# Designing an antibody Fv against a UPF0033 domain

The target, a UPF0033 domain-containing protein from Pseudomonadota: MSDNEQDISVIGSSCPVPLIKLSQAVAEMAQGETLTITGDDPIFEVGVRDFCEANGHEILDVKVHAGGRIEIHIKV

The starting antibody: VH: DVQLQESGPSLVKPSQTLSLTCSVTGDSITSRGWSWIRKFPGNRLEYMGYVDFSGETNYNPSLKSRISITRDTSKNQYYLDLNSVTTEDTATYYCANGNLDYWGQGTLVTVSA VL: DIVLTQSPATLSVTPGNSVSLSCRASQSVNKDLHWYQQKSHESPRLLIKAASTLHSGIPSRFSGSGSGTDFTLSINSVETEDFGMYFCQQDHVITATFGGGTKLEIK

A model of the two together, with the target as the first chain:
């Protein structure tokens, strides 16, 4: 049974680090696999949405947590 | 390293506004969000509210009508105003970042006639 | 609001023994549960992030487990500097809350 879900935290990191880490993680993933990335950078959500749109990845869910933490679930 | 320091009065009379300042060094207050927390006598912690990078706020509903969190980006400071205080607002007040991994040292505010 | 109930309220332990502290949430917080230590006259110190992730600089004798509603902080071989207050905190929903705390004291 394959467990392909990754969970990445970039809390405390500012642009461009969140997207660099997302790009590195996605590069090691097969199509259809999922990951969760969590961050608190001011442009984190916009940046991830732009990355997914540009690369054909699907955003499955976005959760807003206390303290500005945003959690995004992505299908590659 | 990020450092936070609370400042303000240690004694406030009932019905007045409690006003505190948090000074942030080692990071710009526009790069992240910032919180206020208080600890009552008896060791109960309460999350009071949060201001995000754009200046938008989210307040604990229990304080919503009395609390205001603002900031001055040119001074790298953010502020707590708590209106109409009572003796039940006596607490140690902390500023902290949004993730609550950096905290100020805390300042005790006593509300007493 | 999500209520976090910590037990026991006070835990007496002889240094060198191991302990577990409990935090129960009134509804699921998934893994969005964090543990803090607060000693007298100090600010809270983050110990465990996201139920089980040891924060940088925290001794490995601290560990966390759980998800959903039931969470445990474990301290293996308690040292004298570990005595103080321990709080759980959730940030799952937009209004964060803290547990009532457990006092760890010398037996």

The site combines strand residues, including Ser9, Lys63, His65 and Arg69, with three loop stretches: Ile11 to Ser14, the acidic Asp40 to Pro42, and the small Ala66 and Gly67.

Nothing here is measured in a laboratory; all structures and effects on binding are computed. HC and LC mark the antibody's heavy and light chains, each numbered sequentially. Every step modifies the template, the best design so far, and its changes are kept only if it scores higher.

1. What does HC G98S + HC N99L + LC I94F do? The starting antibody has no reliable placement on the target, so its residues have no contacts we can assign. The variant scores below the template. Added bulk in CDR-H3 and CDR-L3 leaves the placement unsettled.

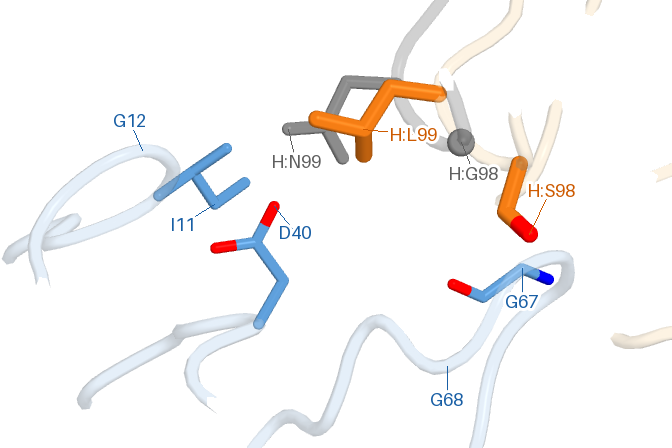
HC N99L + HC G98S near target Ile11 and Gly67, with old side chains gray, new ones orange and target residues blue. Dashes in these pictures mark polar contacts in a single prediction; the description keeps to bonds found in a majority of the models.

2. How about HC G98L + LC H92Y + LC V93T? Predicted affinity decreases. Leucine restricts a backbone that glycine leaves flexible, which may matter, but there is no dependable pose to check.

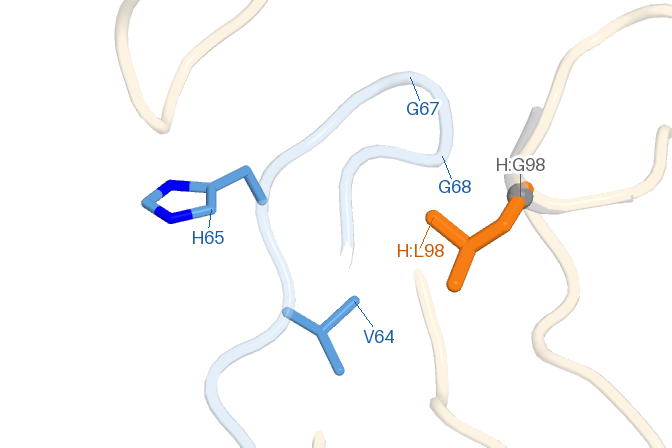
HC G98L near target His65 and Gly67, with the old binder laid onto the new pose.

3. What if HC Y50G + HC N99Q removes a ring and lengthens an amide? The pair is computed to be unfavorable. Docking stays uncertain, though losing tyrosine plausibly costs packing surface.

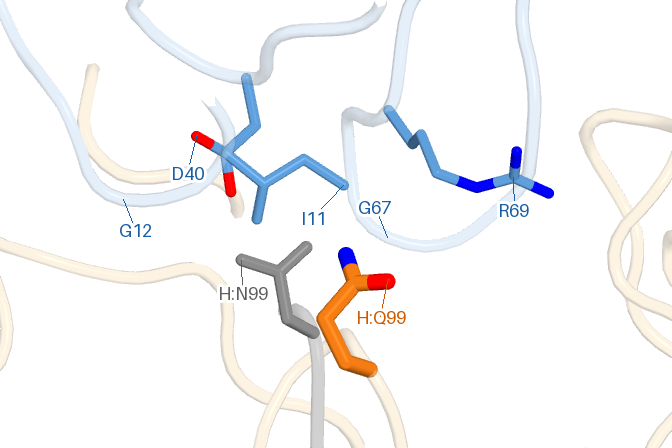
HC N99Q near target Ile11, Asp40 and Arg69.

4. How does HC G98L + LC H92Y fare with LC Val93 left alone? It scores below the template, again without a clear pose. The valine change therefore cannot be the whole explanation for step 2.

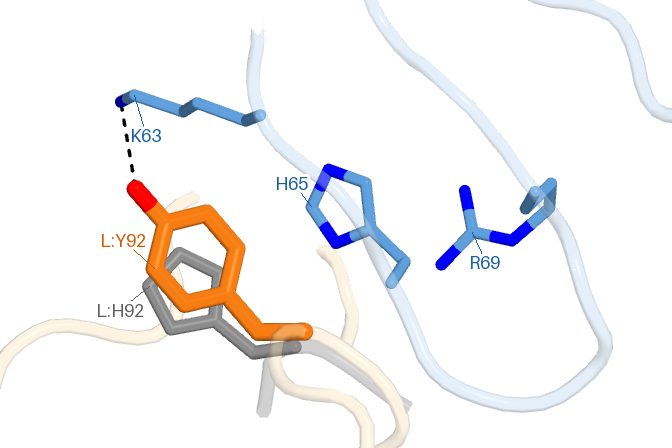
LC H92Y near target Lys63, His65 and Arg69.

5. What follows from HC Y50H + LC D32G? This is predicted to diminish binding. One ring becomes smaller and more polar and a carboxylate disappears, but no trustworthy contacts tell us which matters.

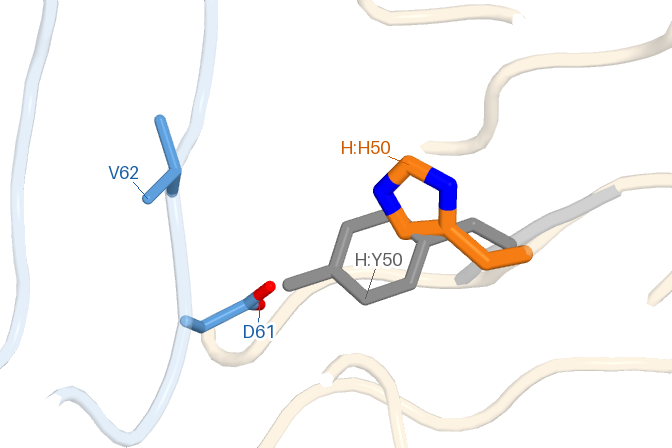
HC Y50H near target Asp61 and Val62, with the old binder laid onto the new pose.

6. And LC D32F + LC D91E + LC I94L, which removes one acid, lengthens another and reshapes a hydrophobic side chain? Predicted affinity decreases. The pose remains unresolved, and so does the cause.

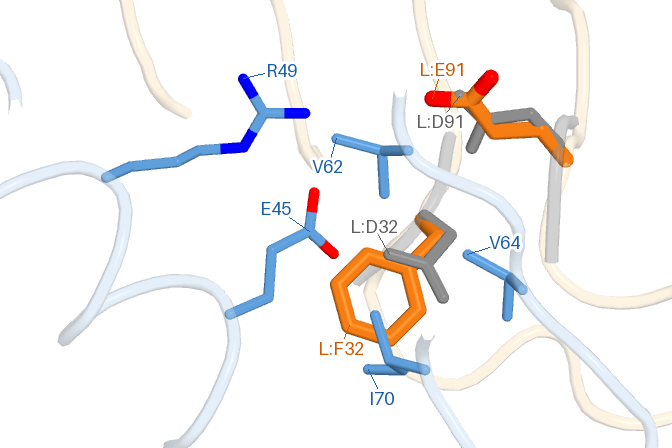
LC D91E + LC D32F near target Arg49 and Val62, with the old binder superposed on the new pose.

7. What comes of the larger, more hydrophobic side chains in LC N30Y + LC D91W + LC A96I? They are computed to be unfavorable. No definite fit emerges, suggesting that extra nonpolar surface alone is insufficient.

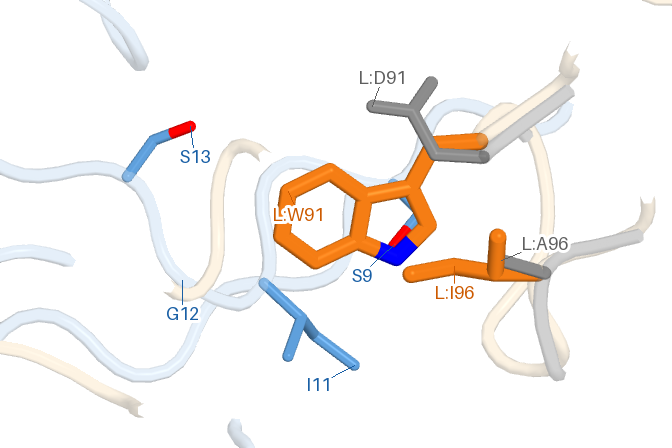
LC D91W + LC A96I near target Ser9 and Ile11, with the old binder superposed on the new pose.

8. How do the small polar residues of HC G98N + LC N30S compare? The variant scores below the template and cannot be placed reliably. Serine, leucine and asparagine have now replaced HC Gly98 in losing steps, though never alone.

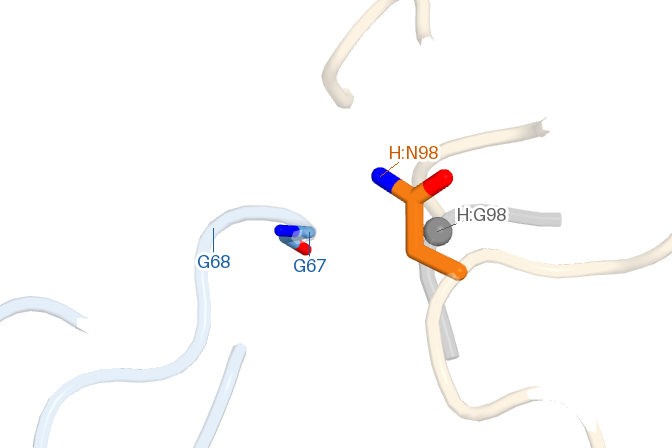
HC G98N near target Gly67 and Gly68.

9. What happens when HC R32Y + LC D91S removes a charge from each chain? Predicted affinity decreases. Either charge might be useful, but the geometry is too uncertain to say.

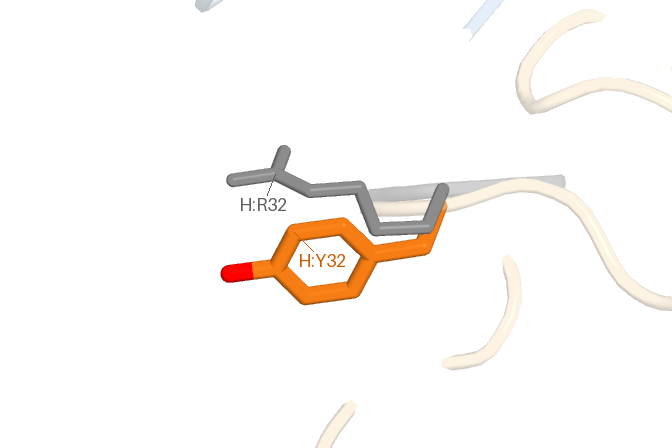
HC R32Y, with the old binder laid onto the new pose and no target residue close enough to draw.

10. Where does LC N30F + LC D32E + LC H92Y lead? It is predicted to diminish binding. The new rings and longer acid yield no settled interface to interpret.

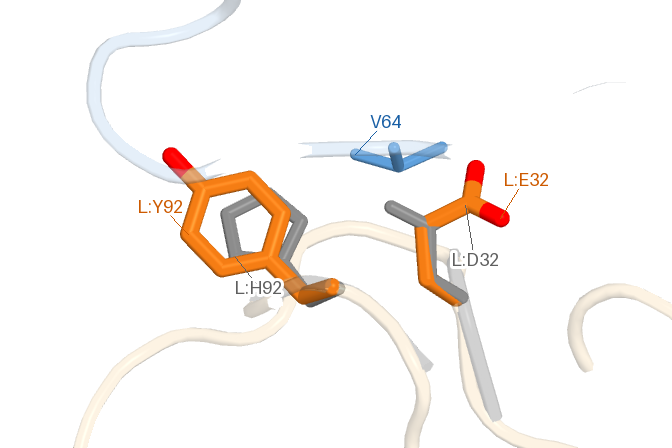
LC H92Y + LC D32E near target Val64, with the old binder laid onto the new pose.

11. What about HC N99A + HC D101Y, replacing an amide and an acid in CDR-H3? Predicted affinity increases, and this becomes the template. A pose now emerges: HC Ala99 rests against target Ile11 and Arg69, while HC Tyr101 covers target Ile11 and hydrogen-bonds to target Ser9. Isoleucine's hydrocarbon probably suits a methyl and a ring better than two strongly polar groups, though we cannot divide the credit.

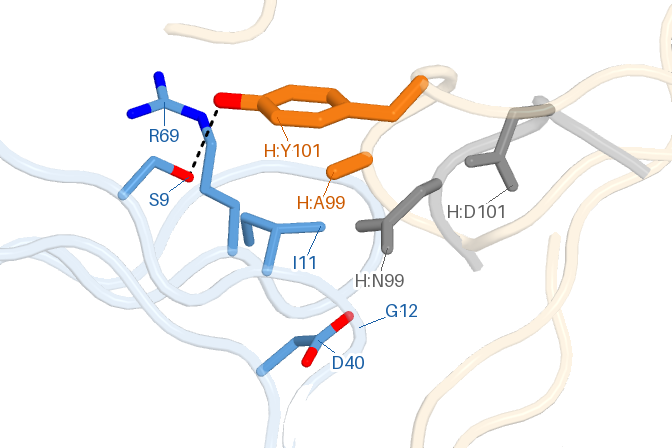
HC N99A + HC D101Y near target Ser9, Ile11 and Arg69.

12. What does HC S31R + HC R32S + HC G98L bring? HC Ser31 brushes target Ser14 and the acidic loop, and HC Gly98 grazes target Ala66 and Gly67. HC Arg32 forms a salt bridge with target Asp40 and hydrogen-bonds to target Ser14 and the Gly12 backbone. The variant scores far below the template, and the pose becomes unreliable. An arginine next door may be unable to rebuild that network, or leucine may crowd the target's loop.

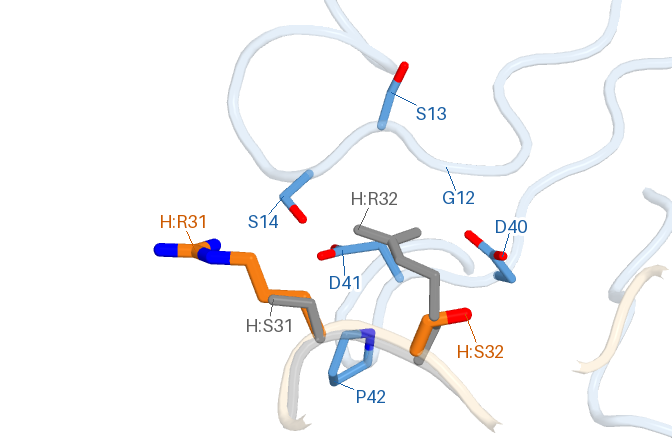
HC R32S + HC S31R near target Gly12, Ser14 and Asp40, with the variant laid onto the earlier pose.

13. How does HC I29V + HC T30A + LC H92D fare? HC Ile29 has no steady target partner, HC Thr30 grazes target Pro42, and LC His92 just reaches target His65. The set is computed to be favorable and is kept. LC Asp92 engages target Lys63 through a salt bridge and a backbone hydrogen bond. LC Asp32 also pairs with that lysine, and HC Tyr50 meets target Ala66, which loses its backbone bond to LC Asp91. Charge complementarity is a likely contributor, although the HC changes may help indirectly.

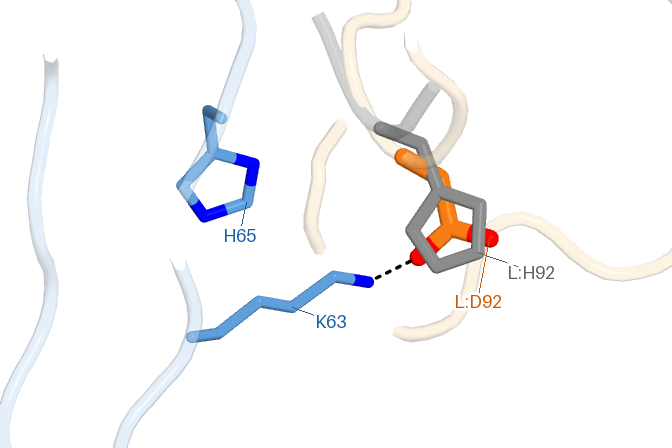
LC H92D near target Lys63 and His65.

14. What if HC G33F + LC A96M enlarges two small residues? HC Gly33 only skims target Gly67, and LC Ala96 makes no lasting contact. The pair is predicted to boost binding and joins the template. HC Phe33 lies against target Gly67 and Gly68, and LC Met96 against target Ala66. HC Tyr102 gains a hydrogen bond to the target's Ile11 backbone, and LC Asp32 gains one to target His65. Glycines leave their backbone open to a flat ring, and these gains apparently outweigh losing the salt bridges to target Lys63 and LC Asp91's backbone bond to target His65.

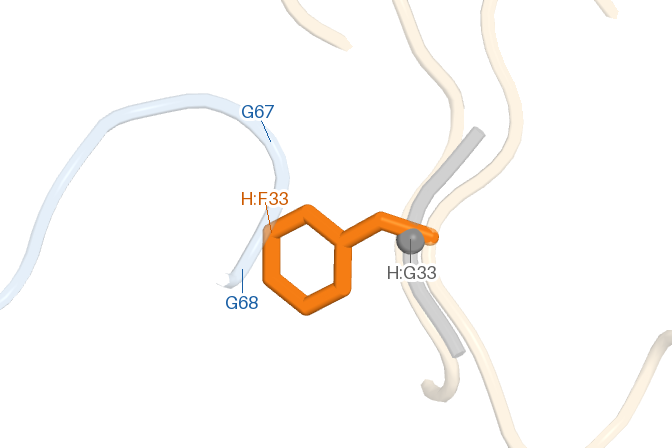
HC G33F near target Gly67 and Gly68.

15. What should we expect from HC R32Q + HC Y50F + HC Y102A? HC Arg32 links target Asp40 with Gly12 to Ser14, HC Tyr50 covers target Ala66 and Gly67, and HC Tyr102 bonds to the target's Ile11 backbone. Predicted affinity decreases sharply, with no dependable pose left. Glutamine cannot form a salt bridge and both tyrosine hydroxyls are gone, so lost polar interactions are a plausible shared cause.

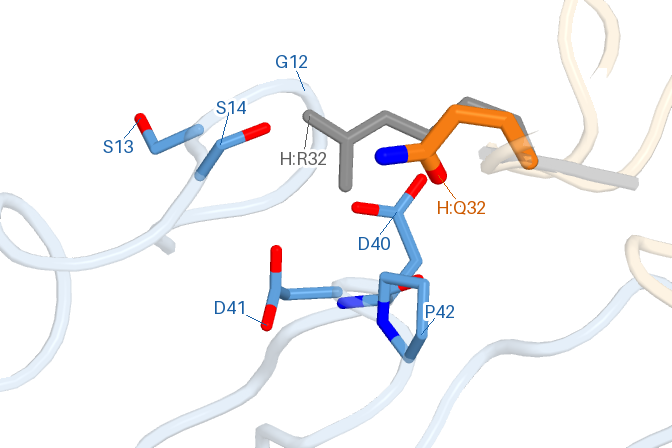
HC R32Q near target Gly12, Ser13 and Asp40, with the variant laid onto the earlier pose.

16. What results from HC S31R + LC N30S + LC H55D? HC Ser31 sits against target Pro42, while neither LC residue touches the target consistently. The variant scores above the template and replaces it. HC Arg31 keeps the proline contact and adds a salt bridge to target Asp41. LC Ser30 grazes target Lys63, whose bridges to LC Asp32 and Asp92 return. LC Asp55 has no steady partner, and LC Thr53 loses its packing against target Asp7. Unlike step 12, this adds an arginine while retaining HC Arg32, which probably suits the paired target acids, though the LC changes may contribute too.

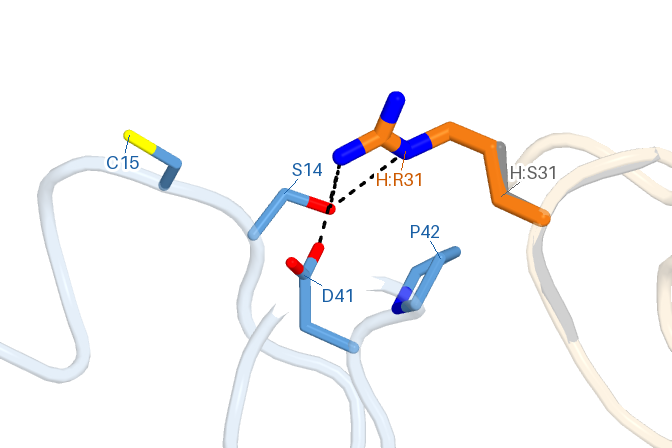
HC S31R near target Asp41 and Pro42.

17. How about HC R31P + HC Y101D + LC I94L? HC Arg31 holds target Asp41 and Pro42, HC Tyr101 leans on target Ile11, and LC Ile94 lightly meets target Ala66. The combination is computed to be strongly unfavorable, and the placement turns uncertain. Proline removes a charge and constrains the loop, while aspartate puts a charge where a ring met hydrocarbon. Either could hurt, as could the LC change.

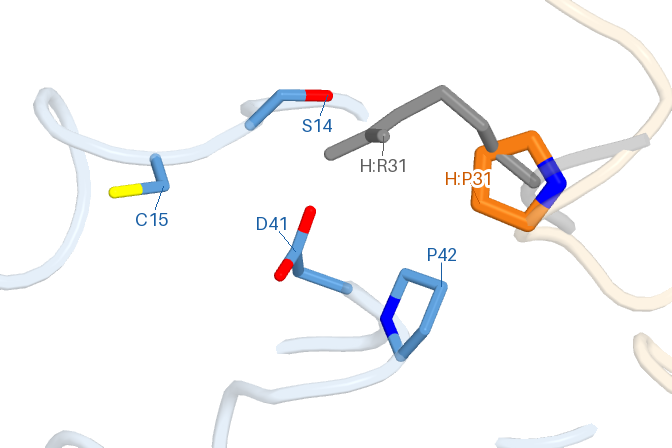
HC R31P near target Asp41 and Pro42, with the variant laid onto the earlier pose.

18. What does HC Y101L + LC I94T do to those same contacts with target Ile11 and Ala66? It is predicted to diminish binding greatly. Yet HC Leu101 still meets target Ile11, and LC Thr94 still grazes target Ala66. HC Ala99 loses its backbone hydrogen bond with target Gly67, while HC Arg32 gains a bond to the target's Asp40 backbone and LC Thr53 regains packing against target Asp7. These contacts do not readily explain so large a drop. Perhaps the ring helps position CDR-H3, but LC Ile94 may also matter.

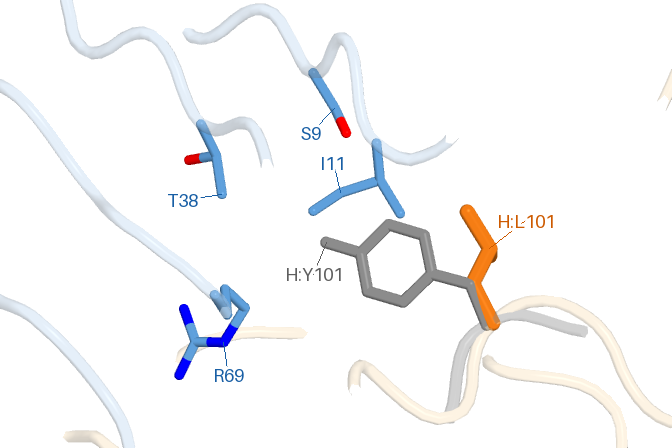
HC Y101L near target Ser9, Ile11 and Arg69.

The best design overall is the template from step 16, carrying HC I29V + T30A + S31R + G33F + N99A + D101Y and LC N30S + H55D + H92D + A96M. It scores far above the start, and its interface is predicted with moderate confidence.

Its sequence: VH: DVQLQESGPSLVKPSQTLSLTCSVTGDSVARRFWSWIRKFPGNRLEYMGYVDFSGETNYNPSLKSRISITRDTSKNQYYLDLNSVTTEDTATYYCANGALYYWGQGTLVTVSA VL: DIVLTQSPATLSVTPGNSVSLSCRASQSVSKDLHWYQQKSHESPRLLIKAASTLDSGIPSRFSGSGSGTDFTLSINSVETEDFGMYFCQQDDVITMTFGGGTKLEIK

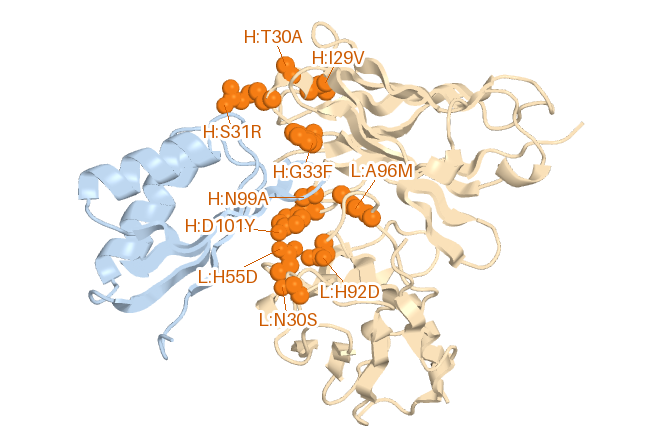
The whole final complex, with the target pale blue, the binder pale orange and side chains that differ from the start as orange spheres.

So what does this target want? The predictions favor arginines at HC 31 and 32 facing target Asp40 and Asp41, with HC Arg32 also bonding along target Gly12 to Ser14 and HC Phe53 resting on target Pro42. They favor acids at LC 32, 91 and 92 around target Lys63, His65 and Arg69, although LC Asp32 also lies near the like-charged target Glu71. Hydrogen bonds from LC His34 to target Arg69 and LC Thr53 to target Asp7 supplement these charges.

For packing, they favor a small alanine at HC 99 and a tyrosine at HC 101 against target Ile11, whose backbone bonds to HC Tyr102. Rings at HC 33 and 50 and methionine at LC 96 cover target Ala66 to Gly68.

They disfavor designs that replace HC Arg32 or Tyr50, enlarge HC Gly98, exchange HC Tyr101 for aspartate or leucine, or alter LC Asp32, Asp91 or Ile94. Each of those changes comes in a combination, so the cautions are firmer for the sets than for any single residue.